# Minibinder design against a GIY-YIG domain-containing protein from Halobacteria

Target sequence: MLSDKLREIPVDTQGVYCLFDLDGNAAYAGKSSDLRSRLRQHFIRQDSSVASYGRLDIWDISHFHWWEAESYDRAEDFLLDYYSPYLNFKSDLETPNGSSPIGFENPDGVVHLIDEEEREFRSQPYNRTKQKIDHISRMVDKIKLAGHSDNTKRTLYEHQRILRNNIDEFLGVKQPEDQSDLQDYTE

Starting binder sequence: MTVEELARYSEEELYQKFYRWVKRVYARLGFDPTEEEIKEDAQFFLNLFFSMSPEKRLRWFLADGIHQ

Backbone model:
């Protein structure tokens, strides 16, 4: 049960988290004085067509990392700088001074939101490509309604880049080690 | 339902509607929350609702069936 997986995070844990999509990209990072409640509310919120958090789609997320940190505002700055998650605004990506209070490759926990069989199915290039097309379509609609900024421009182009990688994998292009019939031709 | 009709609900009535909505969402997503988690989340979403314009509140109620 996903609720049981979120309970792996201790109650009232202050810190930061980073969500990773089914392709392994860092999608979104944030902070909270209570990580368990914050992440639970993120998932409920994403089920709503009106209250959802912007461009975050929980069906695109495979797992997340979390870190306990007393200085979680500062930890968030370092996490955002390190991962540059594509759903966070560019204006929130500032290079902090000093040393990080967290070890990025040593999270206090990793929570897998889906089992391995479902991950393997949903990670198929066809499914990834279709999902990313849907995300871009919704972002374009929002831009038509509300205009755009440097922040929305960054996020849209990051989705375009990810879509291109999804399409390449779906069509089987640019995989030199797997293209034995190309006779050393690659572009 | 109109913005005026929505504004007539008491805070307690709205809390109970968000409580039921949270339970429905948990069921759809396959979550198994505790009663305390449901109560906490219902209060969170009620607070979020009050942070919205009256028109967005109505749109949320109708789109997600919270009025039911």
């Amino acid at each position: 049960m996903l609720s049981d997986k979120l309970r792996e995070i201790p109650v009232d844990t202050q810190g930061v988290y980073c969500l990773f999509d089914l392709d392994g990209n860092a999608a979104y990072a944030g902070k909270s004085s209570d990580l368990r409640s914050r992440l639970r509310q993120h998932f409920i919120r994403q089920d709503s067509s009106v209250a959802s958090y912007g461009r975050l789609d929980i069906w695109d997320i495979s797992h997340f990392h979390w870190w306990e940190a007393e200085s979680y505002d500062r930890a968030e700055d370092f996490l955002l700088d390190y991962y540059s998650p594509y759903l966070n605004f560019k204006s929130d990506l500032e290079t902090p001074n000093g040393s990080s209070p967290i070890g990025f490759e040593n999270p206090d926990g990793v929570v897998h939101l889906i089992d391995e069989e479902e991950r393997e199915f949903r990670s198929q290039p066809y499914n990834r490509t279709k999902q990313k097309i849907d995300h871009i379509s919704r972002m374009v609609d929002k831009i038509k309604l509300a205009g755009h900024s440097d922040n929305t421009k960054r996020t849209l182009y990051e989705h375009q880049r990810i879509l291109r990688n999804n399409i390449d994998e779906f069509l089987g292009v640019k995989q030199p080690e797997d293209q034995s019939d190309l006779q050393d031709y690659t572009e | 339902m109109t913005v005026e009709e929505l504004a007539r609900y008491s805070e307690e009535e709205l809390y109970q509607k968000f409580y039921r909505w949270v339970k429905r969402v948990y069921a759809r997503l396959g979550f198994d929350p505790t009663e305390e988690e449901i109560k906490e989340d219902a209060q969170f979403f009620l607070n979020l609702f009050f942070s919205m314009s009256p028109e967005k509140r109505l749109r949320w109620f109708l789109a997600d069936g919270i009025h039911q």

All structures and effects on binding here are computed, not measured, and reflect how a structure prediction model judges the interface.

## Round 1: T34→H + F45→Q + W60→L

Binder T34 grazes target R7, and F45 lies against target Q41, I44 and R45. W60 hydrogen-bonds to target S48 and covers V50 and A51.

The predicted change in binding is a large decrease, so the starting design remains the template. The variant cannot be placed reliably, possibly because it gives up aromatic surface in both helix 3 and helix 4.

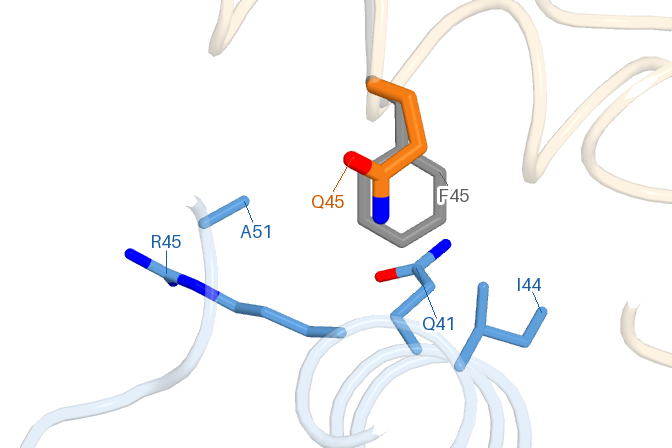
F45→Q is overlaid on the template pose near target Q41, I44 and R45, with the old side chain gray, the new one orange and target residues blue. These views use one predicted model apiece and draw its polar contacts as dashes; a bond that most other predictions lack is treated as absent in the text.

## Round 2: E37→K + W60→F + A63→K

Binder E37 forms salt bridges with target R7 and R40. W60 meets target S48, V50 and A51, while A63 skims S49 and V50.

This set seems to hurt predicted binding badly and is dropped. No dependable pose emerges. Lysine at 37 would face arginines of like charge, and phenylalanine cannot supply tryptophan's hydrogen bond.

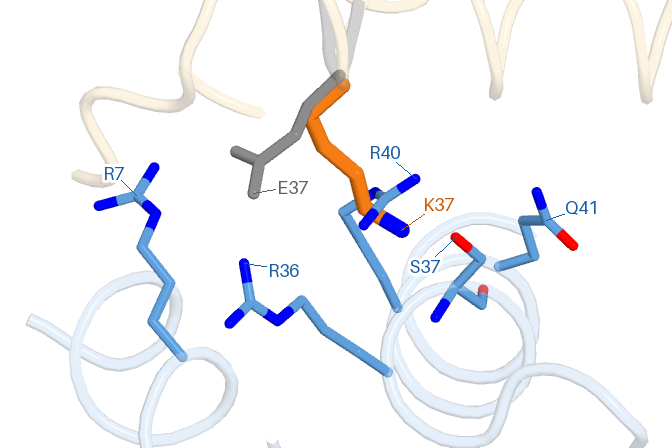
E37→K is overlaid on the template pose near target R7, R36 and R40.

## Round 3: R28→K + T34→D + F44→L

Binder R28 pairs with target D47, T34 brushes target R7, and F44 rests on target Q41.

With these substitutions, affinity will probably decrease, and the template stays. The binder shifts, leaving K28, D34 and L44 only glancing contacts. The salt bridges from 28 to target D47 and from E37 to target R7 disappear, which new contacts elsewhere apparently fail to offset.

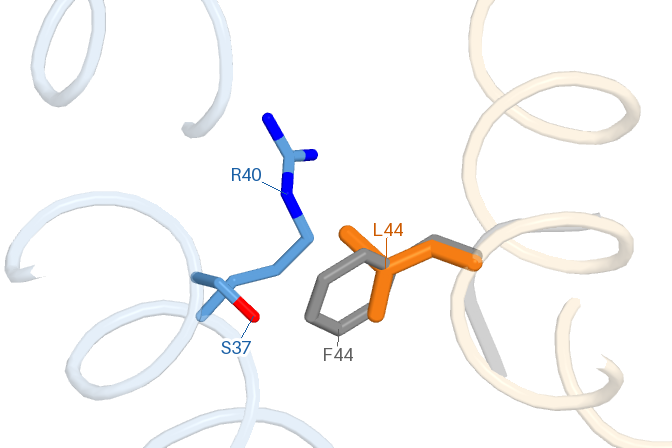
F44→L is shown near target S37 and R40, with the old binder overlaid on the new pose.

## Round 4: F31→Y + D32→G + E37→Y

In the binder's loop, F31 nestles against target L2 and F43, and the D32 backbone hydrogen-bonds to target S3 and R7. E37 pairs with target R7 and R40.

The prediction is a worse binder, which is set aside. Its placement is uncertain. Lost charge pairing, a looser loop or a hydroxyl in a greasy patch could each contribute.

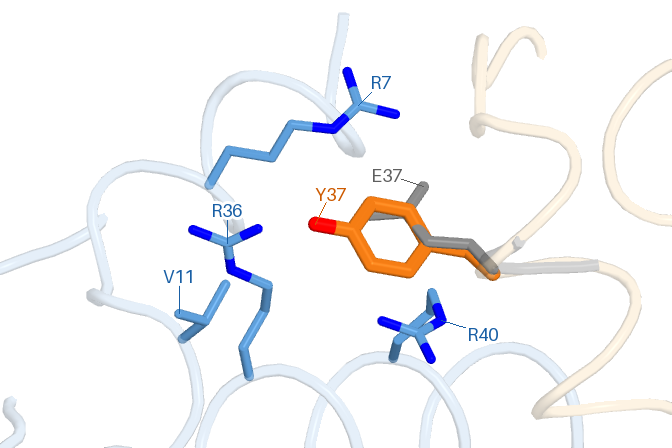
E37→Y is overlaid on the template pose near target R7, R36 and R40.

## Round 5: W21→F + K56→D + R59→Q

Binder W21 leans on target I44. K56 lies against target V50, which R59 only grazes.

The binder bearing these substitutions is predicted to engage the target less tightly than the template does, and is not kept. Without a reliable pose the cause is unclear, though a smaller ring at 21 may cover I44 less well.

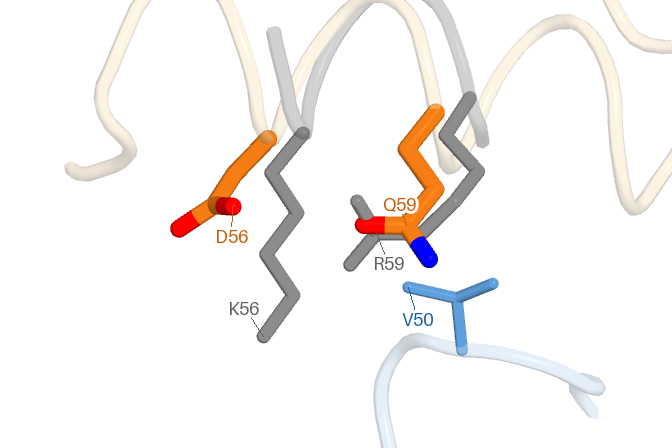
R59→Q and K56→D are shown with target V50.

## Round 6: V22→A + Y26→G + F44→L

Binder V22 just reaches target I44. Y26 contacts target I44 and R40, hydrogen-bonding to the latter, and F44 sits on target Q41.

Computed binding shows a large decrease, so the template is unchanged. The model finds no convincing arrangement. All three side chains shrink, and glycine may also destabilize helix 2.

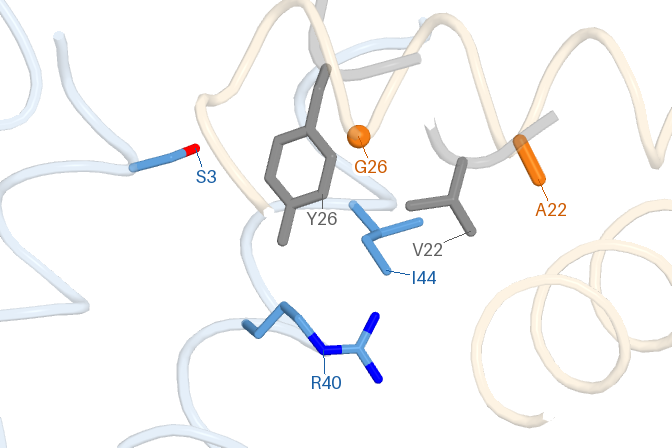
Y26→G and V22→A are shown with target S3, R40 and I44.

## Round 7: Y26→Q + L29→I + F44→Y

Binder Y26 touches target I44 and hydrogen-bonds to R40. L29 reaches target I58 and W59, and F44 rests on target Q41.

Together these seem to help predicted binding, and the variant becomes the template. Q26 keeps the I44 contact without the hydrogen bond, while I29 now lies against target F43, I44 and D47. Y44 stays on target Q41 and adds a hydrogen bond to R45. Closer hydrophobic packing and the new hydroxyl are plausible reasons, but their effects cannot be separated.

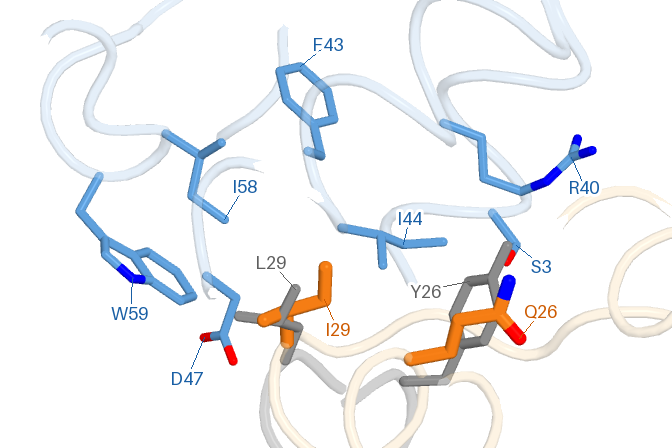
L29→I and Y26→Q are shown with target R40, F43, I44, D47, I58 and W59.

## Round 8: F31→L + E40→R + K56→R

Binder F31 fits among target L2, S3, L6, R40 and F43. E40 bonds with target S37 and R40 but sits near the like-charged D34. K56 touches target V50.

Affinity is expected to fall with this combination, which is discarded. Binder R40 gains a salt bridge to target D34, but L31 loses target S3, L6 and F43 while picking up I44, and R56 approaches the positive target R45. Poorer filling and repulsion may outweigh the new pairing.

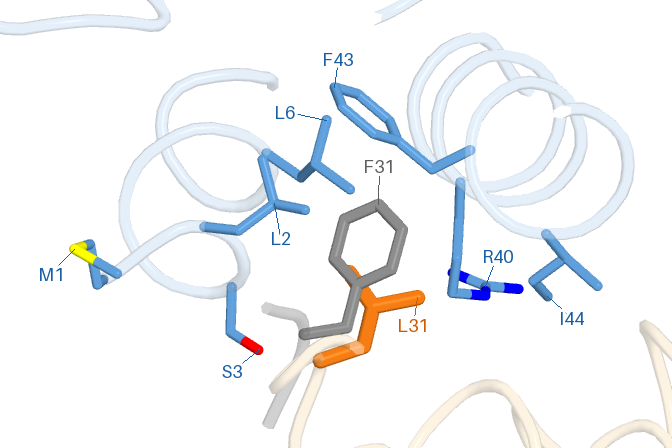
F31→L is shown with target L2, S3, L6, R40, F43 and I44.

## Round 9: D32→H + L48→K + D64→Y

The backbone of binder D32 bonds to target S3 and R7. L48 lies along target R45, and D64 hydrogen-bonds to target S48.

The modelled result is a much worse binder, and the template stands. No trustworthy pose is found. Lysine at 48 could repel R45, and tyrosine may be too bulky to reproduce the bond made by D64.

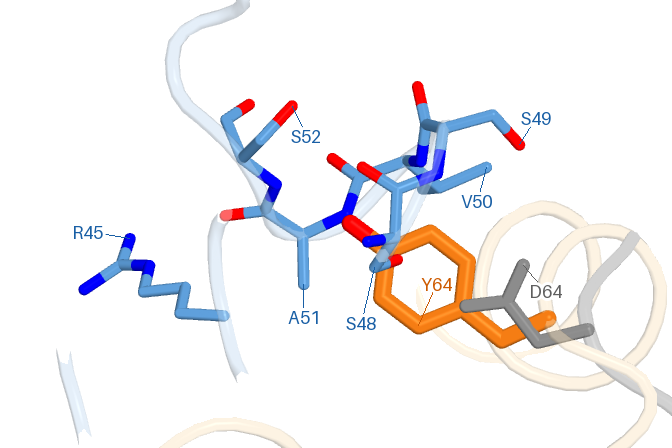
D64→Y is overlaid on the template pose near target S48, S49 and V50.

## Round 10: E40→I

Binder E40 has a hydrogen bond to target S37 and a salt bridge to target R40, with the negative target D34 close by.

The binder bearing E40→I is predicted to hold the target more tightly than the template does, and replaces it. I40 only brushes target S37, R40 and Q41. Removing the repulsion from D34, and perhaps the cost of stripping water from a charge, may be worth more than the lost bonds. Arginine also removed that repulsion in round 8, but other substitutions obscure its effect.

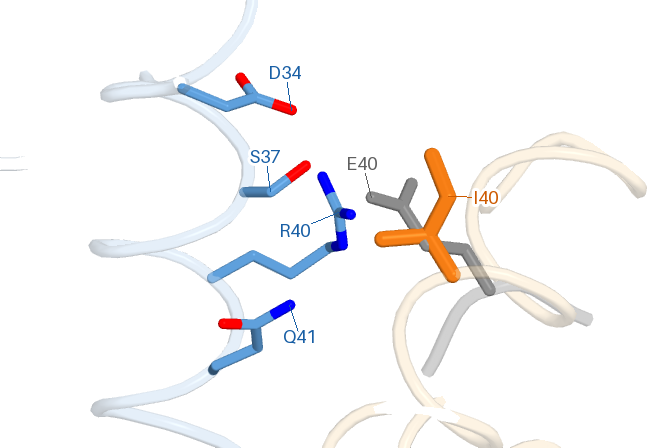
E40→I is shown with target D34, S37, R40 and Q41.

## Round 11: I29→V + E37→V + L48→F

Binder I29 contacts target F43, I44 and D47. E37 pairs with target R7, R36 and R40, and L48 flanks target R45.

The forecast for binding is a large decrease, so none of these is retained. The variant has no settled position. Valine at 37 leaves the arginine cluster without that acidic partner, a likely contributor.

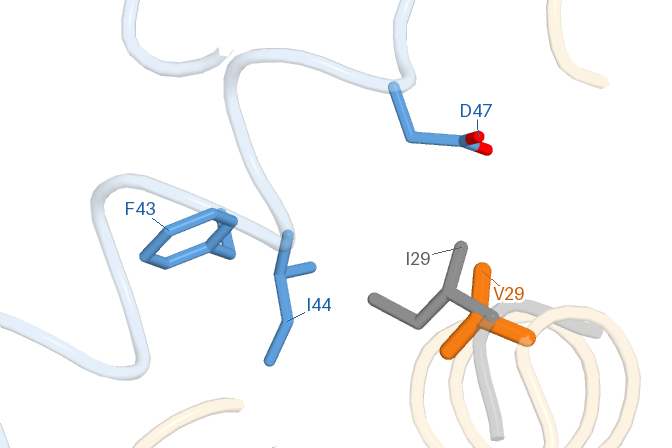
I29→V is overlaid on the template pose near target F43, I44 and D47.

## Round 12: E37→D + F45→Y + W60→Y

Binder E37 reaches target R7, R36 and R40. F45 presses on target I44 and R45, and W60 spans target S48, V50 and A51.

This trio appears very harmful to predicted binding and is left behind. The pose is unreliable even though each substitution is conservative, suggesting that exact reach or shape matters in at least one position.

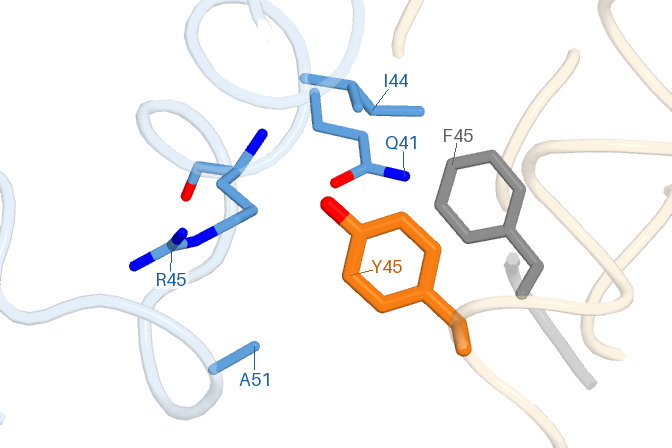
F45→Y is shown with target Q41, I44, R45 and A51.

## Round 13: D32→A + F45→Q + D64→N

Binder D32 holds target S3 and R7 through its backbone, F45 covers target I44 and R45, and D64 bonds to target S48.

Given these changes, affinity will probably drop sharply, and the template is kept. The model cannot place the binder with confidence. F45→Q also featured in round 1, which casts suspicion on losing that ring without isolating it.

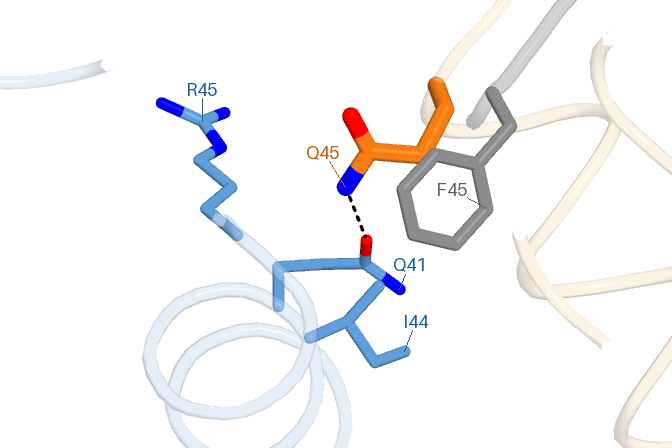
F45→Q is shown with target Q41, I44 and R45.

## Round 14: F31→Q + D41→N + L48→F

Binder F31 sits among target L2, S3, L6, R40, F43 and I44. D41 forms a salt bridge with target R40, hydrogen-bonds to Q41 and touches I44. L48 lies on target R45.

The prediction is a far weaker binder, which is not carried forward. In a shifted pose, Q31 trades the ring's packing for a hydrogen bond to the backbone of target F43. N41 hydrogen-bonds to target R40 without the charge pairing, and F48 touches target Q41 and R45. Binder D32 and E37 lose contacts too, so the loop region seems to have slipped.

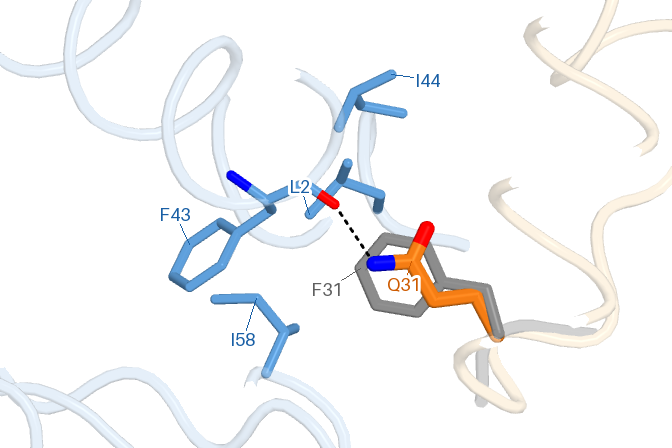
F31→Q is shown near target L2, F43 and I44, with the old binder overlaid on the new pose.

## Round 15: D41→L

Binder D41, in helix 3, pairs with target R40, hydrogen-bonds to Q41 and lies against I44.

The binder with D41→L is expected to engage the target far less tightly than the template, which stays. No credible pose remains after this single substitution. Leucine is similar in size but can form neither polar bond, so the carboxylate is probably an anchor.

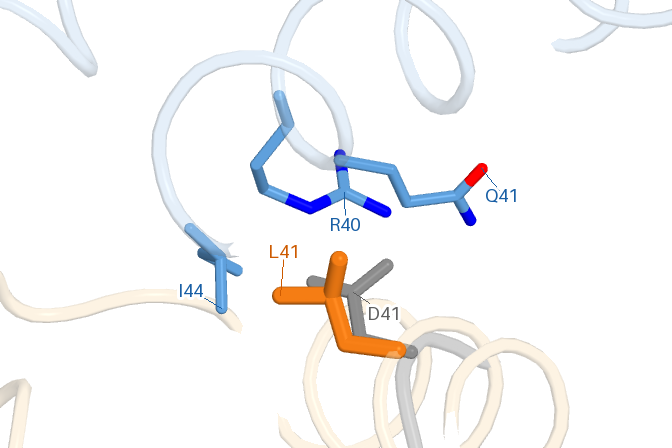
D41→L is overlaid on the template pose near target R40, Q41 and I44.

## Round 16: V22→I + T34→I + K56→G

Binder V22 has no consistent contact with the target. T34 skims target R7, and K56 rests on target V50.

The computed change in binding is an increase, making this the new template. I22 reaches target I44, I34 still only grazes R7, and G56 makes no lasting contact. Binder D32 takes over from E37 in pairing with target R7, and D64 gains a bond to the backbone of target S49. Fuller coverage of I44 may help, though the credit belongs to the set.

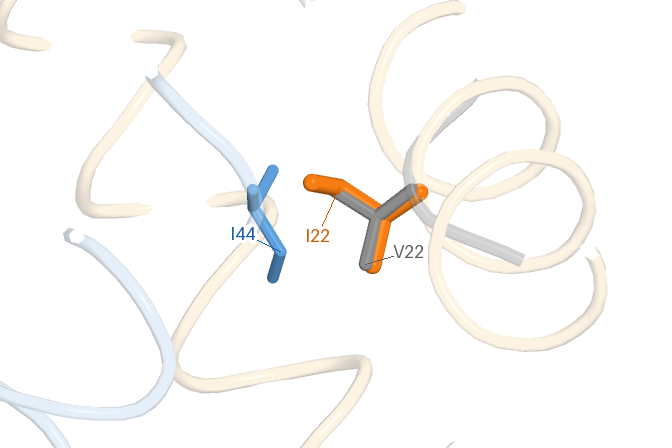
V22→I is shown near target I44, with the old binder overlaid on the new pose.

## Round 17: E37→R + D41→E + Y44→W

Binder E37 and D41 both pair with target R40, and D41 also meets Q41 and I44. Y44 rests on target Q41 and now hydrogen-bonds to R38.

These seem to damage predicted binding severely and are dropped. The placement is doubtful. Arginine at 37 would confront target R40, while the other substitutions lengthen the acid at 41 and remove the hydroxyl at 44.

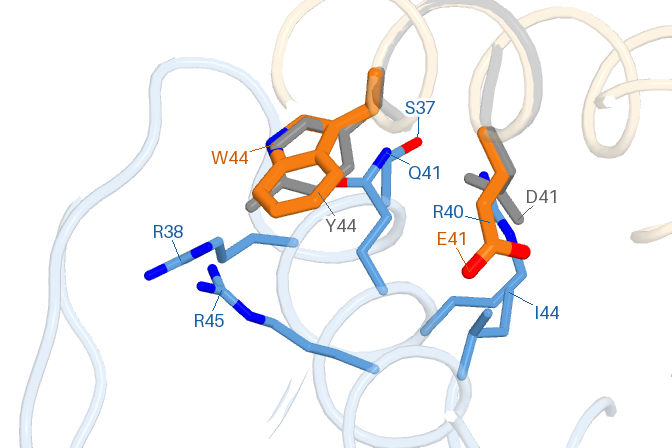
D41→E and Y44→W are overlaid on the template pose near target R38, R40, Q41 and I44.

## Round 18: D41→E + R59→K + D64→Y

Binder D41 bonds with target R40 and Q41. R59 lightly contacts target V50, L145 and A146, and D64 hydrogen-bonds to target S48 and S49.

With this set, affinity will probably fall steeply, so the template holds. E41 pairs with target R45 in place of R40, and K59 only brushes L145. Y64 touches target S48 and V50 without hydrogen bonds, and binder I22 and Q26 lose target I44. The longer acid may pull the interface out of register, though the lost bonds at 64 could matter as much.

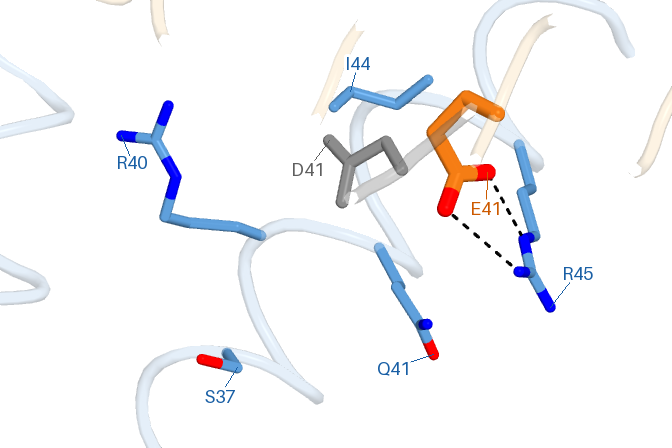
D41→E is shown with target R40, Q41, I44 and R45.

## The resulting design

The best design is the round 16 template, carrying V22→I + Y26→Q + L29→I + T34→I + E40→I + F44→Y + K56→G. It has a confidently modelled interface and is predicted to bind far better than the start.

Final binder sequence: MTVEELARYSEEELYQKFYRWIKRVQARIGFDPIEEEIKIDAQYFLNLFFSMSPEGRLRWFLADGIHQ

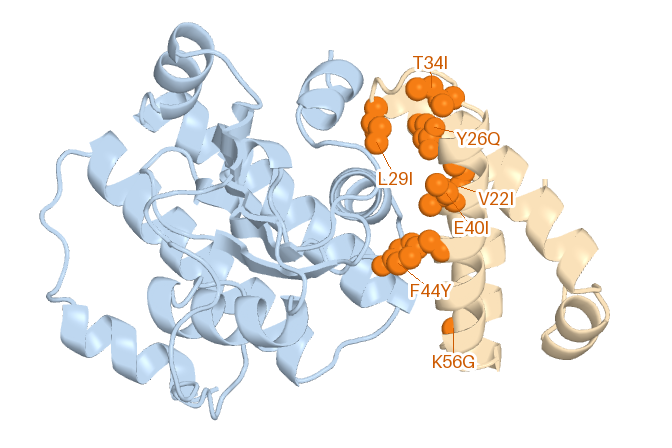
The whole final complex is shown with the target pale blue, the binder pale orange and side chains that differ from the start as orange spheres.

## What this target wants

The predictions favor close packing around target I44, supplied by binder I22, V25, Q26, I29 and F45, with F31 filling the neighboring patch at target L2, L6 and F43.

They also favor acids facing the target's arginines: binder D41 and E37 at R40, and D32 at R7. The case for aspartate at 41 is the firmest, since leucine alone sharply weakens predicted binding. At 40, near target D34, neutral isoleucine is preferred to glutamate.

Around the edges, binder R28 pairs with target D47, Y44 offers a hydroxyl to R38, and L48 lies on R45. Binder W60 and D64 hold the target's S48–A51 loop through packing and hydrogen bonds.

The predictions argue against positive charge at binder 37 or 48, changing the length or charge of the acids at 37 and 41, and replacing F31, F45, W60 or D64. Most of these cautions come from combined substitutions, so each is tentative.